User: A phenylalanine on a β-strand, with a glutamate and an arginine nearby, marks this site on NADPH-dependent 7-cyano-7-deazaguanine reductase from an Actinomycetes bacterium.

The target is: MLETLENRFQGRDYLVELGAPEFTSICPLTDAPDFGELTIRYVPGEKLFELKSLRDYLTSFRERKILQEEVVNEVLERLVADGAPRFVEVEGEFAARGGMTTRVVASAGELPDSWISD

The starting nanobody is: QVQLQESGGGLVQPGGSLRLSCAASGSISSIKAVGWYRQPPGKQREWVATILRDGIIHYADSVKGRFAISRDNAKNTVYLQMNDLKPEDTAVYYCNARNLRSESWGQGTQVTVSS

Co-folded model of the target and the binder:
Amino acid sequence: MLETLENRFQGRDYLVELGAPEFTSICPLTDAPDFGELTIRYVPGEKLFELKSLRDYLTSFRERKILQEEVVNEVLERLVADGAPRFVEVEGEFAARGGMTTRVVASAGELPDSWISD
Amino acid sequence: QVQLQESGGGLVQPGGSLRLSCAASGSISSIKAVGWYRQPPGKQREWVATILRDGIIHYADSVKGRFAISRDNAKNTVYLQMNDLKPEDTAVYYCNARNLRSESWGQGTQVTVSS
């Protein structure tokens, strides 16, 4: 369960962007490590994610056998469940393998209308 | 893109040891993963070991306890210490460097374990 802090600016729409440039997990098909960078963007509701707890959660994937697509979606679901953000997006960029790279993006909730144009 | 050069391969009897070296043309301290793969005769290339930038190490089950990967950032070199070698370890061994958007391979070095 992710730890959270009170959002003191609930009447204001603002974006928090968090980066995890050293993300790693284990490929379930080959047992070799997978690695990449995660970017989390969210518009807070009542809560902010506490960074040490979030870092520890992401680090817990280091020994997990899990597909890259599943990583991004599992992290998204956890953020929704524990932080109840108004909007959240998880993007994973995963290292080249055999000349191909993988980018996975998943989101929940809605951005403020004034931010969506253009 | 970093260039990689393997060395240290050769002929060895079962139970013997070899140390492979992988020299990089640039700094390895910024590379997210450096590792070793091997291609046995008539088989596809398979993963052996990886050392991540933060120092975490992973091994394939077939080599755990016998092989040790290490790196020397000052020399821009990664090593594979291979102990208790078996005939099934016979392969061309390749060094591999991976960053988010790039992957580099060495030319390979032959390891032959023969009684």
């Amino acid at each position: 369960m992710l730890e959270t802090l009170e959002n003191r600016f609930q009447g204001r729409d603002y974006l928090v962007e968090l980066g995890a440039p050293e993300f790693t997990s284990i490929c379930p098909l080959t047992d070799a490590p997978d690695f990449g960078e995660l970017t989390i963007r969210y518009v807070p509701g009542e809560k902010l994610f506490e960074l040490k707890s979030l870092r520890d959660y992401l680090t817990s994937f280091r020994e997990r056998k899990i597909l890259q697509e599943e990583v991004v979606n599992e992290v998204l679901e956890r953020l929704v469940a524990d932080g109840a953000p108004r909007f959240v997006e998880v993007e994973g960029e995963f290292a080249a393998r055999g000349g191909m790279t993988t980018r996975v993006v998943a989101s929940a909730g809605e951005l403020p209308d004034s931010w969506i144009s253009d | 893109q970093v260039q990689l050069q393997e060395s240290g391969g050769g002929l060895v009897q079962p139970g013997g040891s070899l140390r492979l070296s992988c020299a990089a043309s640039g700094s390895i301290s910024s590379i997210k993963a450096v590792g070793w793969y091997r291609q046995p005769p008539g088989k596809q290339r398979e993963w052996v070991a990886t050392i991540l930038r933060d120092g975490i190490i992973h091994y394939a089950d077939s080599v755990k306890g016998r092989f040790a990967i290490s790196r020397d950032n000052a020399k821009n070199t990664v090593y594979l210490q291979m102990n208790d070698l078996k005939p099934e370890d016979t392969a061309v061994y390749y060094c591999n460097a991976r960053n988010l958007r790039s992957e580099s391979w060495g030319q390979g070095t032959q390891v032959t374990v023969s009684s």

How do they meet?

Reply: Every structure and outcome here is computed, and none comes from an experiment. Numbering runs sequentially along each chain, without an antibody scheme.

In the binder's CDR1, Lys32 and Ala33 rest against target Phe35, and Lys32 pairs with target Glu37. In CDR2, Arg53 and Asp54 form salt bridges with target Glu22 and Arg62, respectively. CDR3 Leu100 lies against target Gly36, Glu37, Phe94 and Ala95, while framework Trp47 covers target Asp31 through Pro33.

User: What does Lys32→Tyr + Leu100→Asn do to the binder?

Reply: The mutant ranks far better and becomes the reference. Tyr32 gives up lysine's salt bridge but lies against target Glu22, Phe35 and Arg62, hydrogen bonding to Thr24, Arg62 and the Glu22 backbone. The binder shifts, and Asn100 trades leucine's contacts for target Pro21. A ring with a polar tip plausibly suits this mixed surface, though neither mutation can be credited alone.

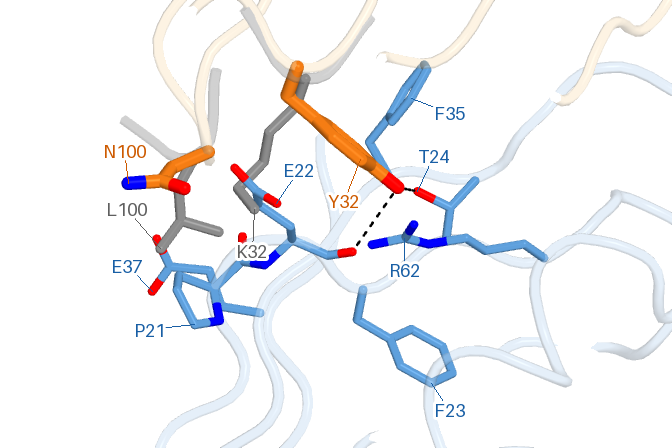
Lys32→Tyr + Leu100→Asn is shown with old side chains gray, new ones orange, and target residues, including Glu22, Phe35 and Arg62, blue. In every panel, a dashed line is a polar contact in that particular model; the text counts only contacts that most of the models share.

User: And Tyr32→Trp + Leu52→Met?

Reply: This pair is far inferior by the score, and no reliable binding arrangement emerges. In the reference, both Tyr32 and CDR2 Leu52 touch target Phe35 and Arg62. A larger ring and a longer neighbor may not fit that shared space.

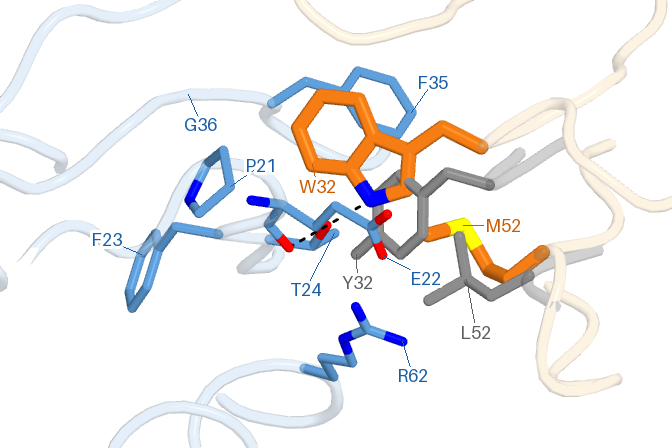
Tyr32→Trp + Leu52→Met appears with target Glu22, Phe35 and Arg62.

User: What about Tyr32→Arg alone?

Reply: It is predicted to bind much more weakly. Arginine pairs with target Glu22 and bonds to the backbone of Pro21, Phe23 and Gly36. However, tyrosine's bonds to target Thr24 and Arg62 disappear, and binder Leu52 leaves target Phe35 and Arg62 for Pro33. In this setting, the gains apparently fail to cover the losses.

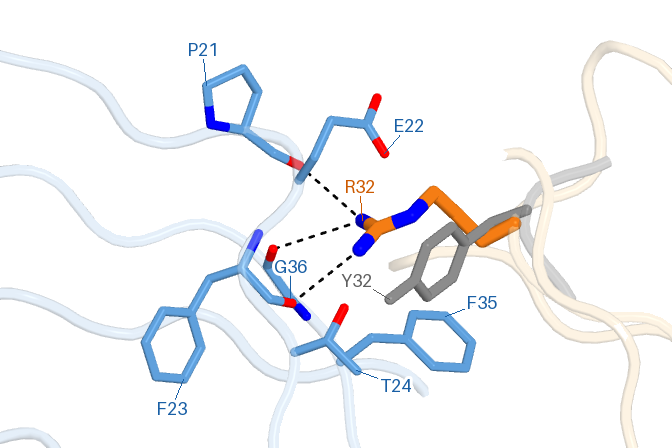
Tyr32→Arg is drawn with target Pro21, Glu22, Phe23 and Gly36.

User: How does Tyr32→Arg + Val34→Leu + His58→Leu fare?

Reply: It ranks far worse, with no dependable model of the complex. In the reference, CDR2 His58 touches target Ile26 and bonds to the Arg62 backbone, while binder Val34 has no lasting target contact. Enlarging that valine might disturb CDR1, but the cause is unresolved.

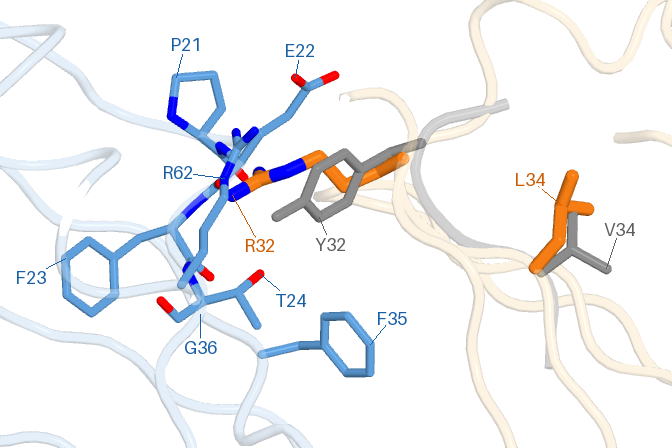
Tyr32→Arg + Val34→Leu is overlaid on the earlier pose beside target Glu22, Phe35 and Arg62.

User: And Tyr32→Arg + Ile56→Gly + His58→Leu?

Reply: This mutant is superior by the score, and all three mutations enter the reference. Arg32 lies along target Glu22 and Phe35, bonding to the backbone of Pro21, Glu22, Phe23 and Gly36. In CDR2, Gly56 only grazes target Arg62, where isoleucine met both Arg62 and Glu63, and Leu58 now leans on Arg62. Framework Asp61 escapes the like charge of target Asp31 and pairs with Lys65.

Since Arg32 alone ranks far worse, the CDR2 changes make the difference. Perhaps removing bulk at 56 lets the loop settle around target Arg62.

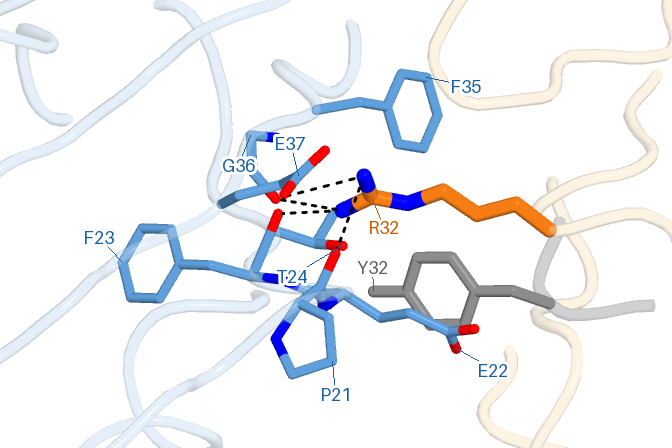
Tyr32→Arg is seen with target Pro21, Glu22, Phe23, Phe35 and Gly36.

User: What happens with Arg32→Lys + Arg53→Leu?

Reply: The pair is predicted to destabilize the complex greatly. Lys32 reaches target Glu37, but of arginine's backbone partners it keeps only Pro21. Leu53 still touches target Glu22 without a salt bridge. Lysine probably cannot match the spread of hydrogen bond donors in arginine, though the charge lost at 53 may matter too.

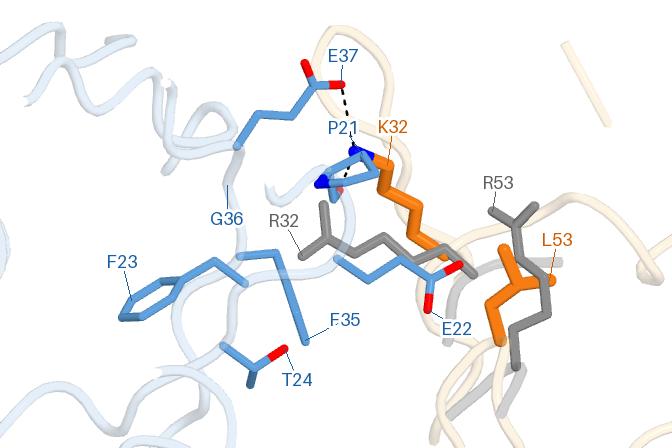
Arg32→Lys + Arg53→Leu appears beside target Pro21, Glu22 and Glu37.

User: What about Leu52→Asp?

Reply: It ranks far worse. Aspartate replaces leucine's nonpolar contact with a salt bridge to target Arg62, but binder Asp54 loses its own bridge to that residue and sits near target Glu22. Binder Asp61 also parts from target Lys65. The neighboring acids may be competing for one arginine.

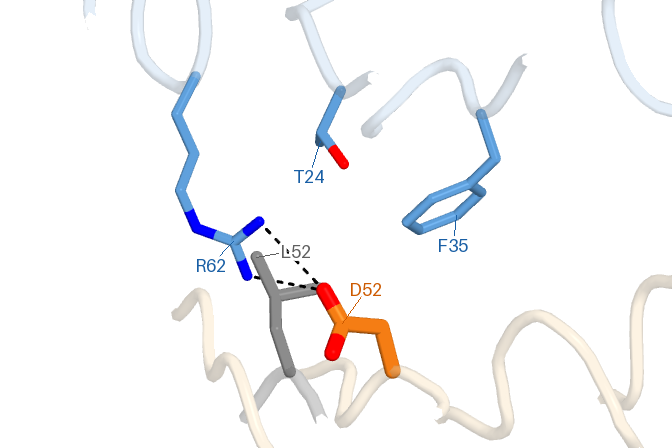
Leu52→Asp is shown with target Thr24, Phe35 and Arg62.

User: And Leu52→Asp + Leu58→Glu?

Reply: Predicted binding is much weaker. Asp52 again pairs with target Arg62, while Glu58 leaves that residue for target Pro33 and approaches the like charge of Glu63. Both leucines had rested against Arg62, which suggests that nonpolar cover serves better here than extra acid.

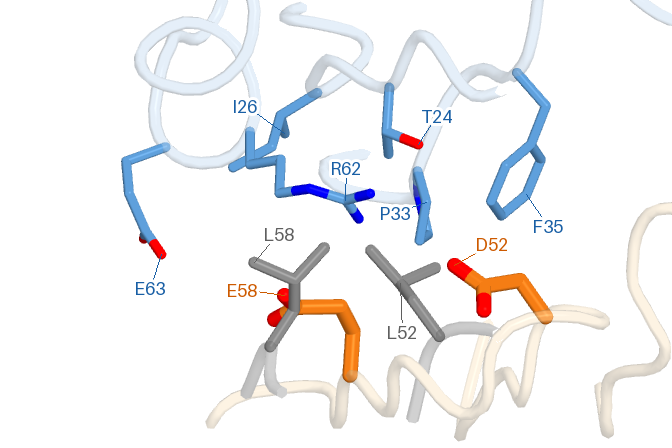
Leu52→Asp + Leu58→Glu is drawn with target Pro33, Arg62 and Glu63.

User: How about Arg53→Tyr + Gly56→Ser + Leu58→Pro?

Reply: By the score, it is far inferior. Tyr53 exchanges the bridge to target Glu22 for contact with Phe35 and the Pro21 backbone. Ser56 bonds to target Arg62, and Pro58 moves to target Pro33. The binder shifts and its Arg32 loses the backbone of target Phe23 and Gly36, a likely cost beyond the mutated positions.

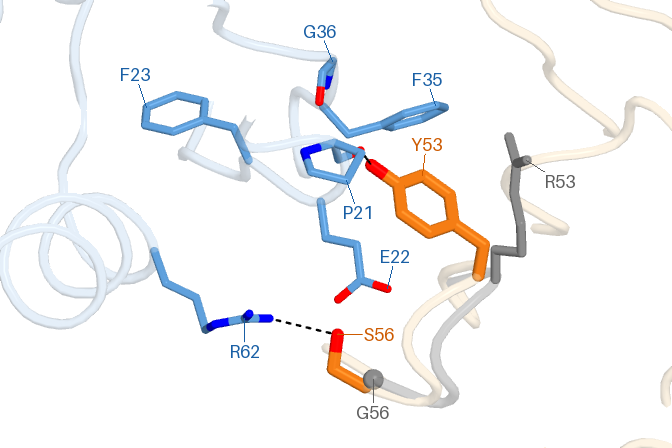
Arg53→Tyr + Gly56→Ser appears with target Pro21, Glu22, Phe35 and Arg62.

User: What does Leu52→Gln + Arg98→Trp give?

Reply: That mutant ranks much worse. Gln52 turns from target Arg62 to Thr24. In CDR3, Trp98 keeps arginine's contact with target Phe35 and adds Ala95 and Arg97. The wider footprint seemingly does not offset losses elsewhere, including binder Asp61's bridge to target Lys65.

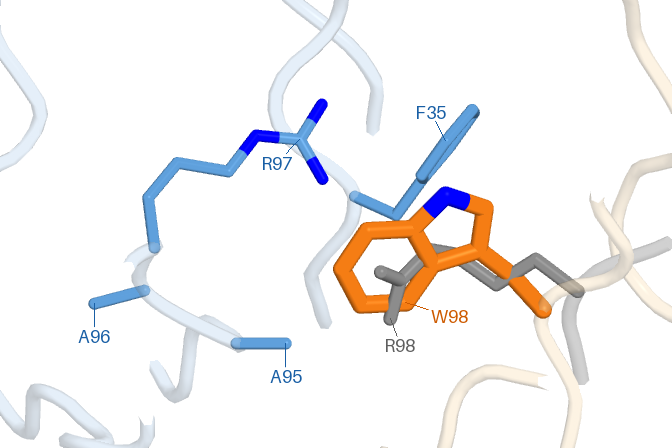
Arg98→Trp is shown beside target Phe35, Ala95 and Arg97.

User: And Arg32→Leu + Leu58→Tyr + Asn100→Trp?

Reply: A large destabilization of the complex is predicted. With the binder repositioned, Tyr58 spreads over target Thr24, Ile26 and Pro33, and Trp100 covers target Gly36, Glu37 and Ala95, where asparagine had bonded to Glu37. Leu32 keeps target Phe35, but its side chain cannot donate hydrogen bonds. Added aromatic surface seems a poor trade for arginine's backbone bonds.

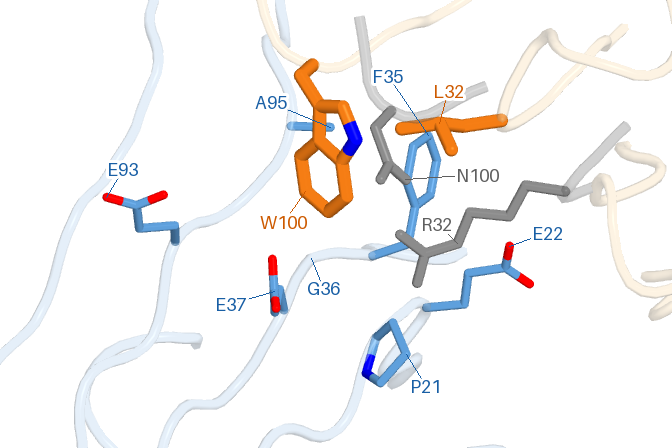
Arg32→Leu + Asn100→Trp is seen with target Phe35, Gly36, Glu37 and Ala95.

User: What about Arg32→Val + Leu58→Asp?

Reply: It is far inferior by the score, and the binder's placement is uncertain. Valine cannot reproduce arginine's bonds to the target backbone, and aspartate removes a nonpolar partner of target Arg62. Either could be responsible.

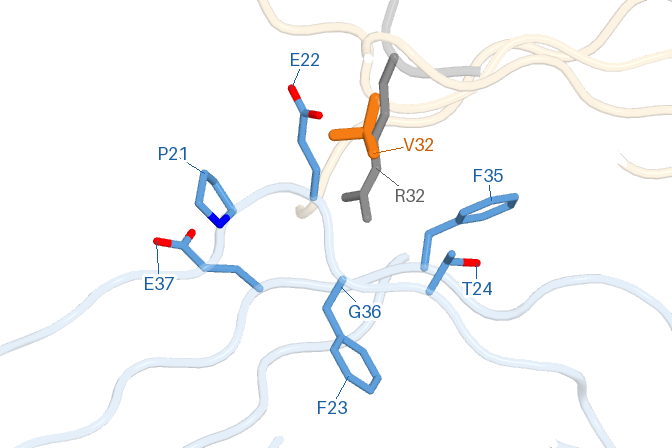
Arg32→Val is drawn with target Glu22, Phe23, Phe35 and Gly36.

User: How does Leu52→Asn compare?

Reply: It is predicted to bind far more weakly. Asn52 bonds to target Thr24 and touches Phe35, but neither it nor binder Leu58 stays against target Arg62. Asparagine is neutral, so charge alone seems not to explain the results at 52. Losing leucine's nonpolar side chain is the common thread.

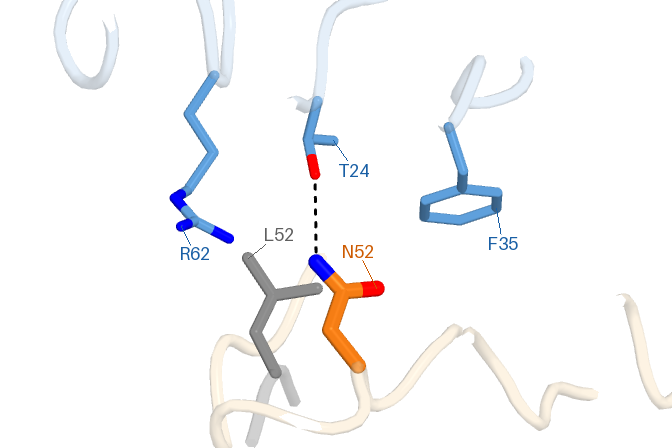
Leu52→Asn appears with target Thr24, Phe35 and Arg62.

User: And Ile31→Phe?

Reply: This mutant ranks better and becomes the reference. Neither side chain at this CDR1 position touches the target consistently, and neighboring Arg32 loses its bond to the backbone of target Pro21. The contacts do not explain the gain.

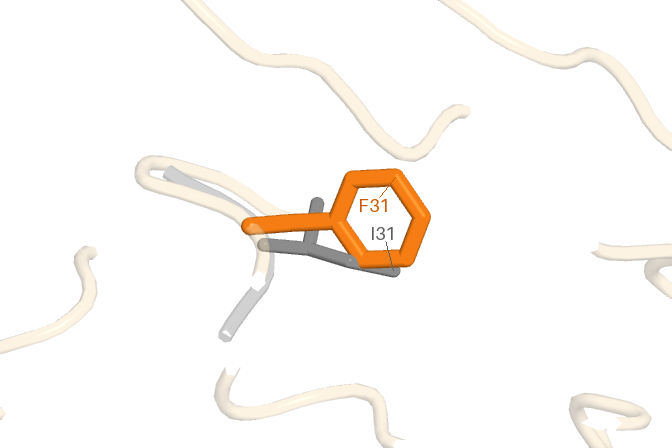
Ile31→Phe is shown with no target residue close enough to draw.

User: What happens with Asp54→Glu + Arg101→Leu?

Reply: Together they are predicted to destabilize the complex strongly. Glu54 keeps the bridge to target Arg62, but the longer acid lies near target Glu22. In CDR3, Leu101 forfeits arginine's bridge to target Glu93 and only brushes target Thr101. New repulsion and lost attraction may both contribute.

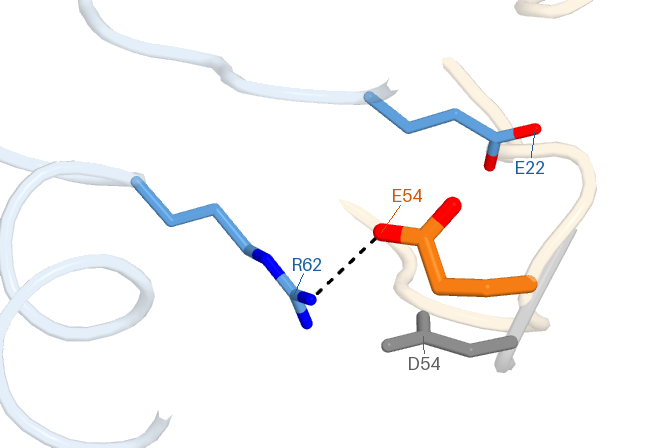
Asp54→Glu is seen with target Glu22 and Arg62.

User: How about Thr50→Phe + Leu52→His + Asp54→Gln?

Reply: It ranks far worse and yields no trustworthy arrangement. The reference holds target Arg62 with Leu52 and Asp54, while CDR2 Thr50 skims target Pro33 and Phe35. Replacing those arginine partners while adding a bulky ring plausibly spoils the fit.

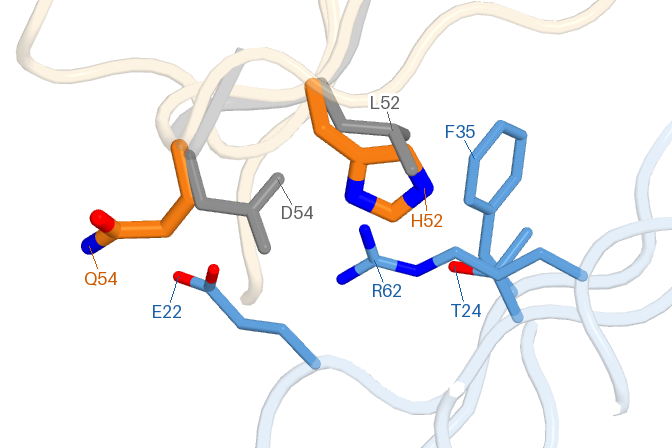
Leu52→His + Asp54→Gln is overlaid on the earlier pose with target Glu22, Phe35 and Arg62.

User: And Ala33→Arg + Thr50→Lys?

Reply: The mutant is much inferior by the score, with no well-defined position on the target. Both original side chains are small and lie close to target Phe35, so long, charged replacements may lack room.

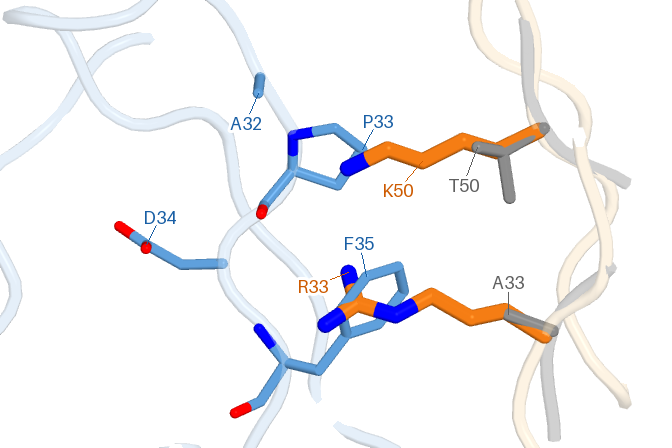
Ala33→Arg + Thr50→Lys is overlaid on the earlier pose beside target Pro33 and Phe35.

User: What does Arg32→Pro + Leu58→Ser + Arg98→Tyr do?

Reply: Much weaker binding is predicted. The binder shifts, Pro32 retains only contact with target Glu22, and Ser58 lets go of target Arg62. Tyr98 keeps target Phe35 and adds Ala95, apparently too little to replace the lost hydrogen bonds and nonpolar contact.

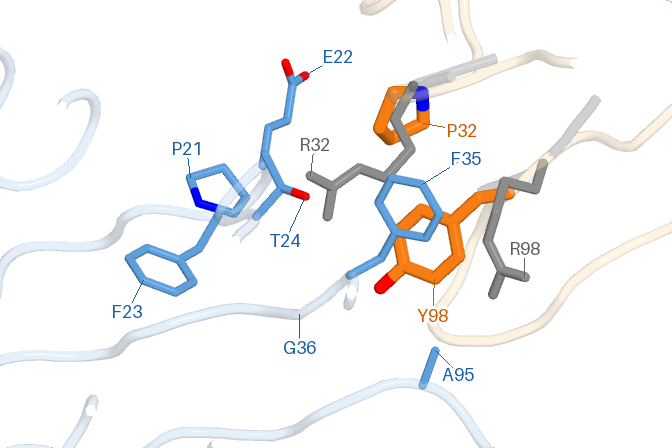
Arg32→Pro + Arg98→Tyr is drawn with target Glu22, Phe35 and Ala95.

User: Which design is best overall?

Reply: It carries Ile31→Phe + Lys32→Arg + Ile56→Gly + His58→Leu + Leu100→Asn. It ranks far better than the start, and its interface is predicted with confidence.

Its sequence is: QVQLQESGGGLVQPGGSLRLSCAASGSISSFRAVGWYRQPPGKQREWVATILRDGGILYADSVKGRFAISRDNAKNTVYLQMNDLKPEDTAVYYCNARNNRSESWGQGTQVTVSS

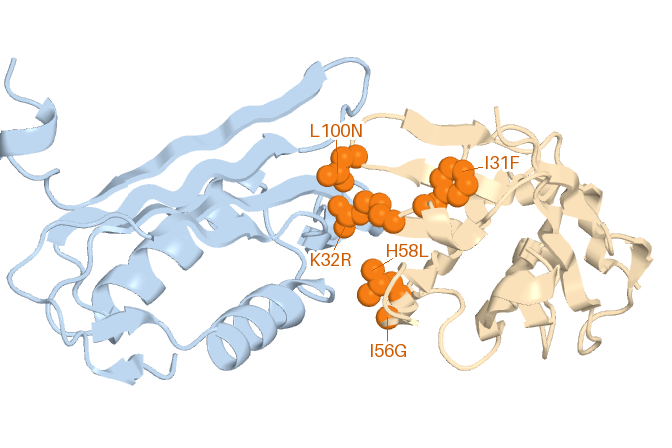
The final complex shows the target in pale blue and the binder in pale orange, with side chains that differ from the start as orange spheres.

User: What does this target want from a binder?

Reply: The predictions favor a side chain at binder position 32 that both lies against target Phe35 and hydrogen bonds around Glu22. Tyrosine does this, and arginine surpasses it only when accompanied by Gly56 and Leu58. Around target Arg62, they favor nonpolar Leu52 and Leu58 with a short acid, Asp54.

The best model also pairs binder Arg53, Asp61 and Arg101 with target Glu22, Lys65 and Glu93, respectively. Binder Trp47 covers the target strand around Pro33, small Ala33 and long Arg98 flank target Phe35, and polar Asn100 bonds to the backbone of target Pro21. Binder Phe31 is favored for no evident reason.

The clearest thing to avoid is a small polar or acidic residue at 52. With less certainty, because the mutations come in groups, the predictions also disfavor aliphatic residues at 32, acids at 58, bulk at 33 and 50, and trading the existing salt bridges for nonpolar contact.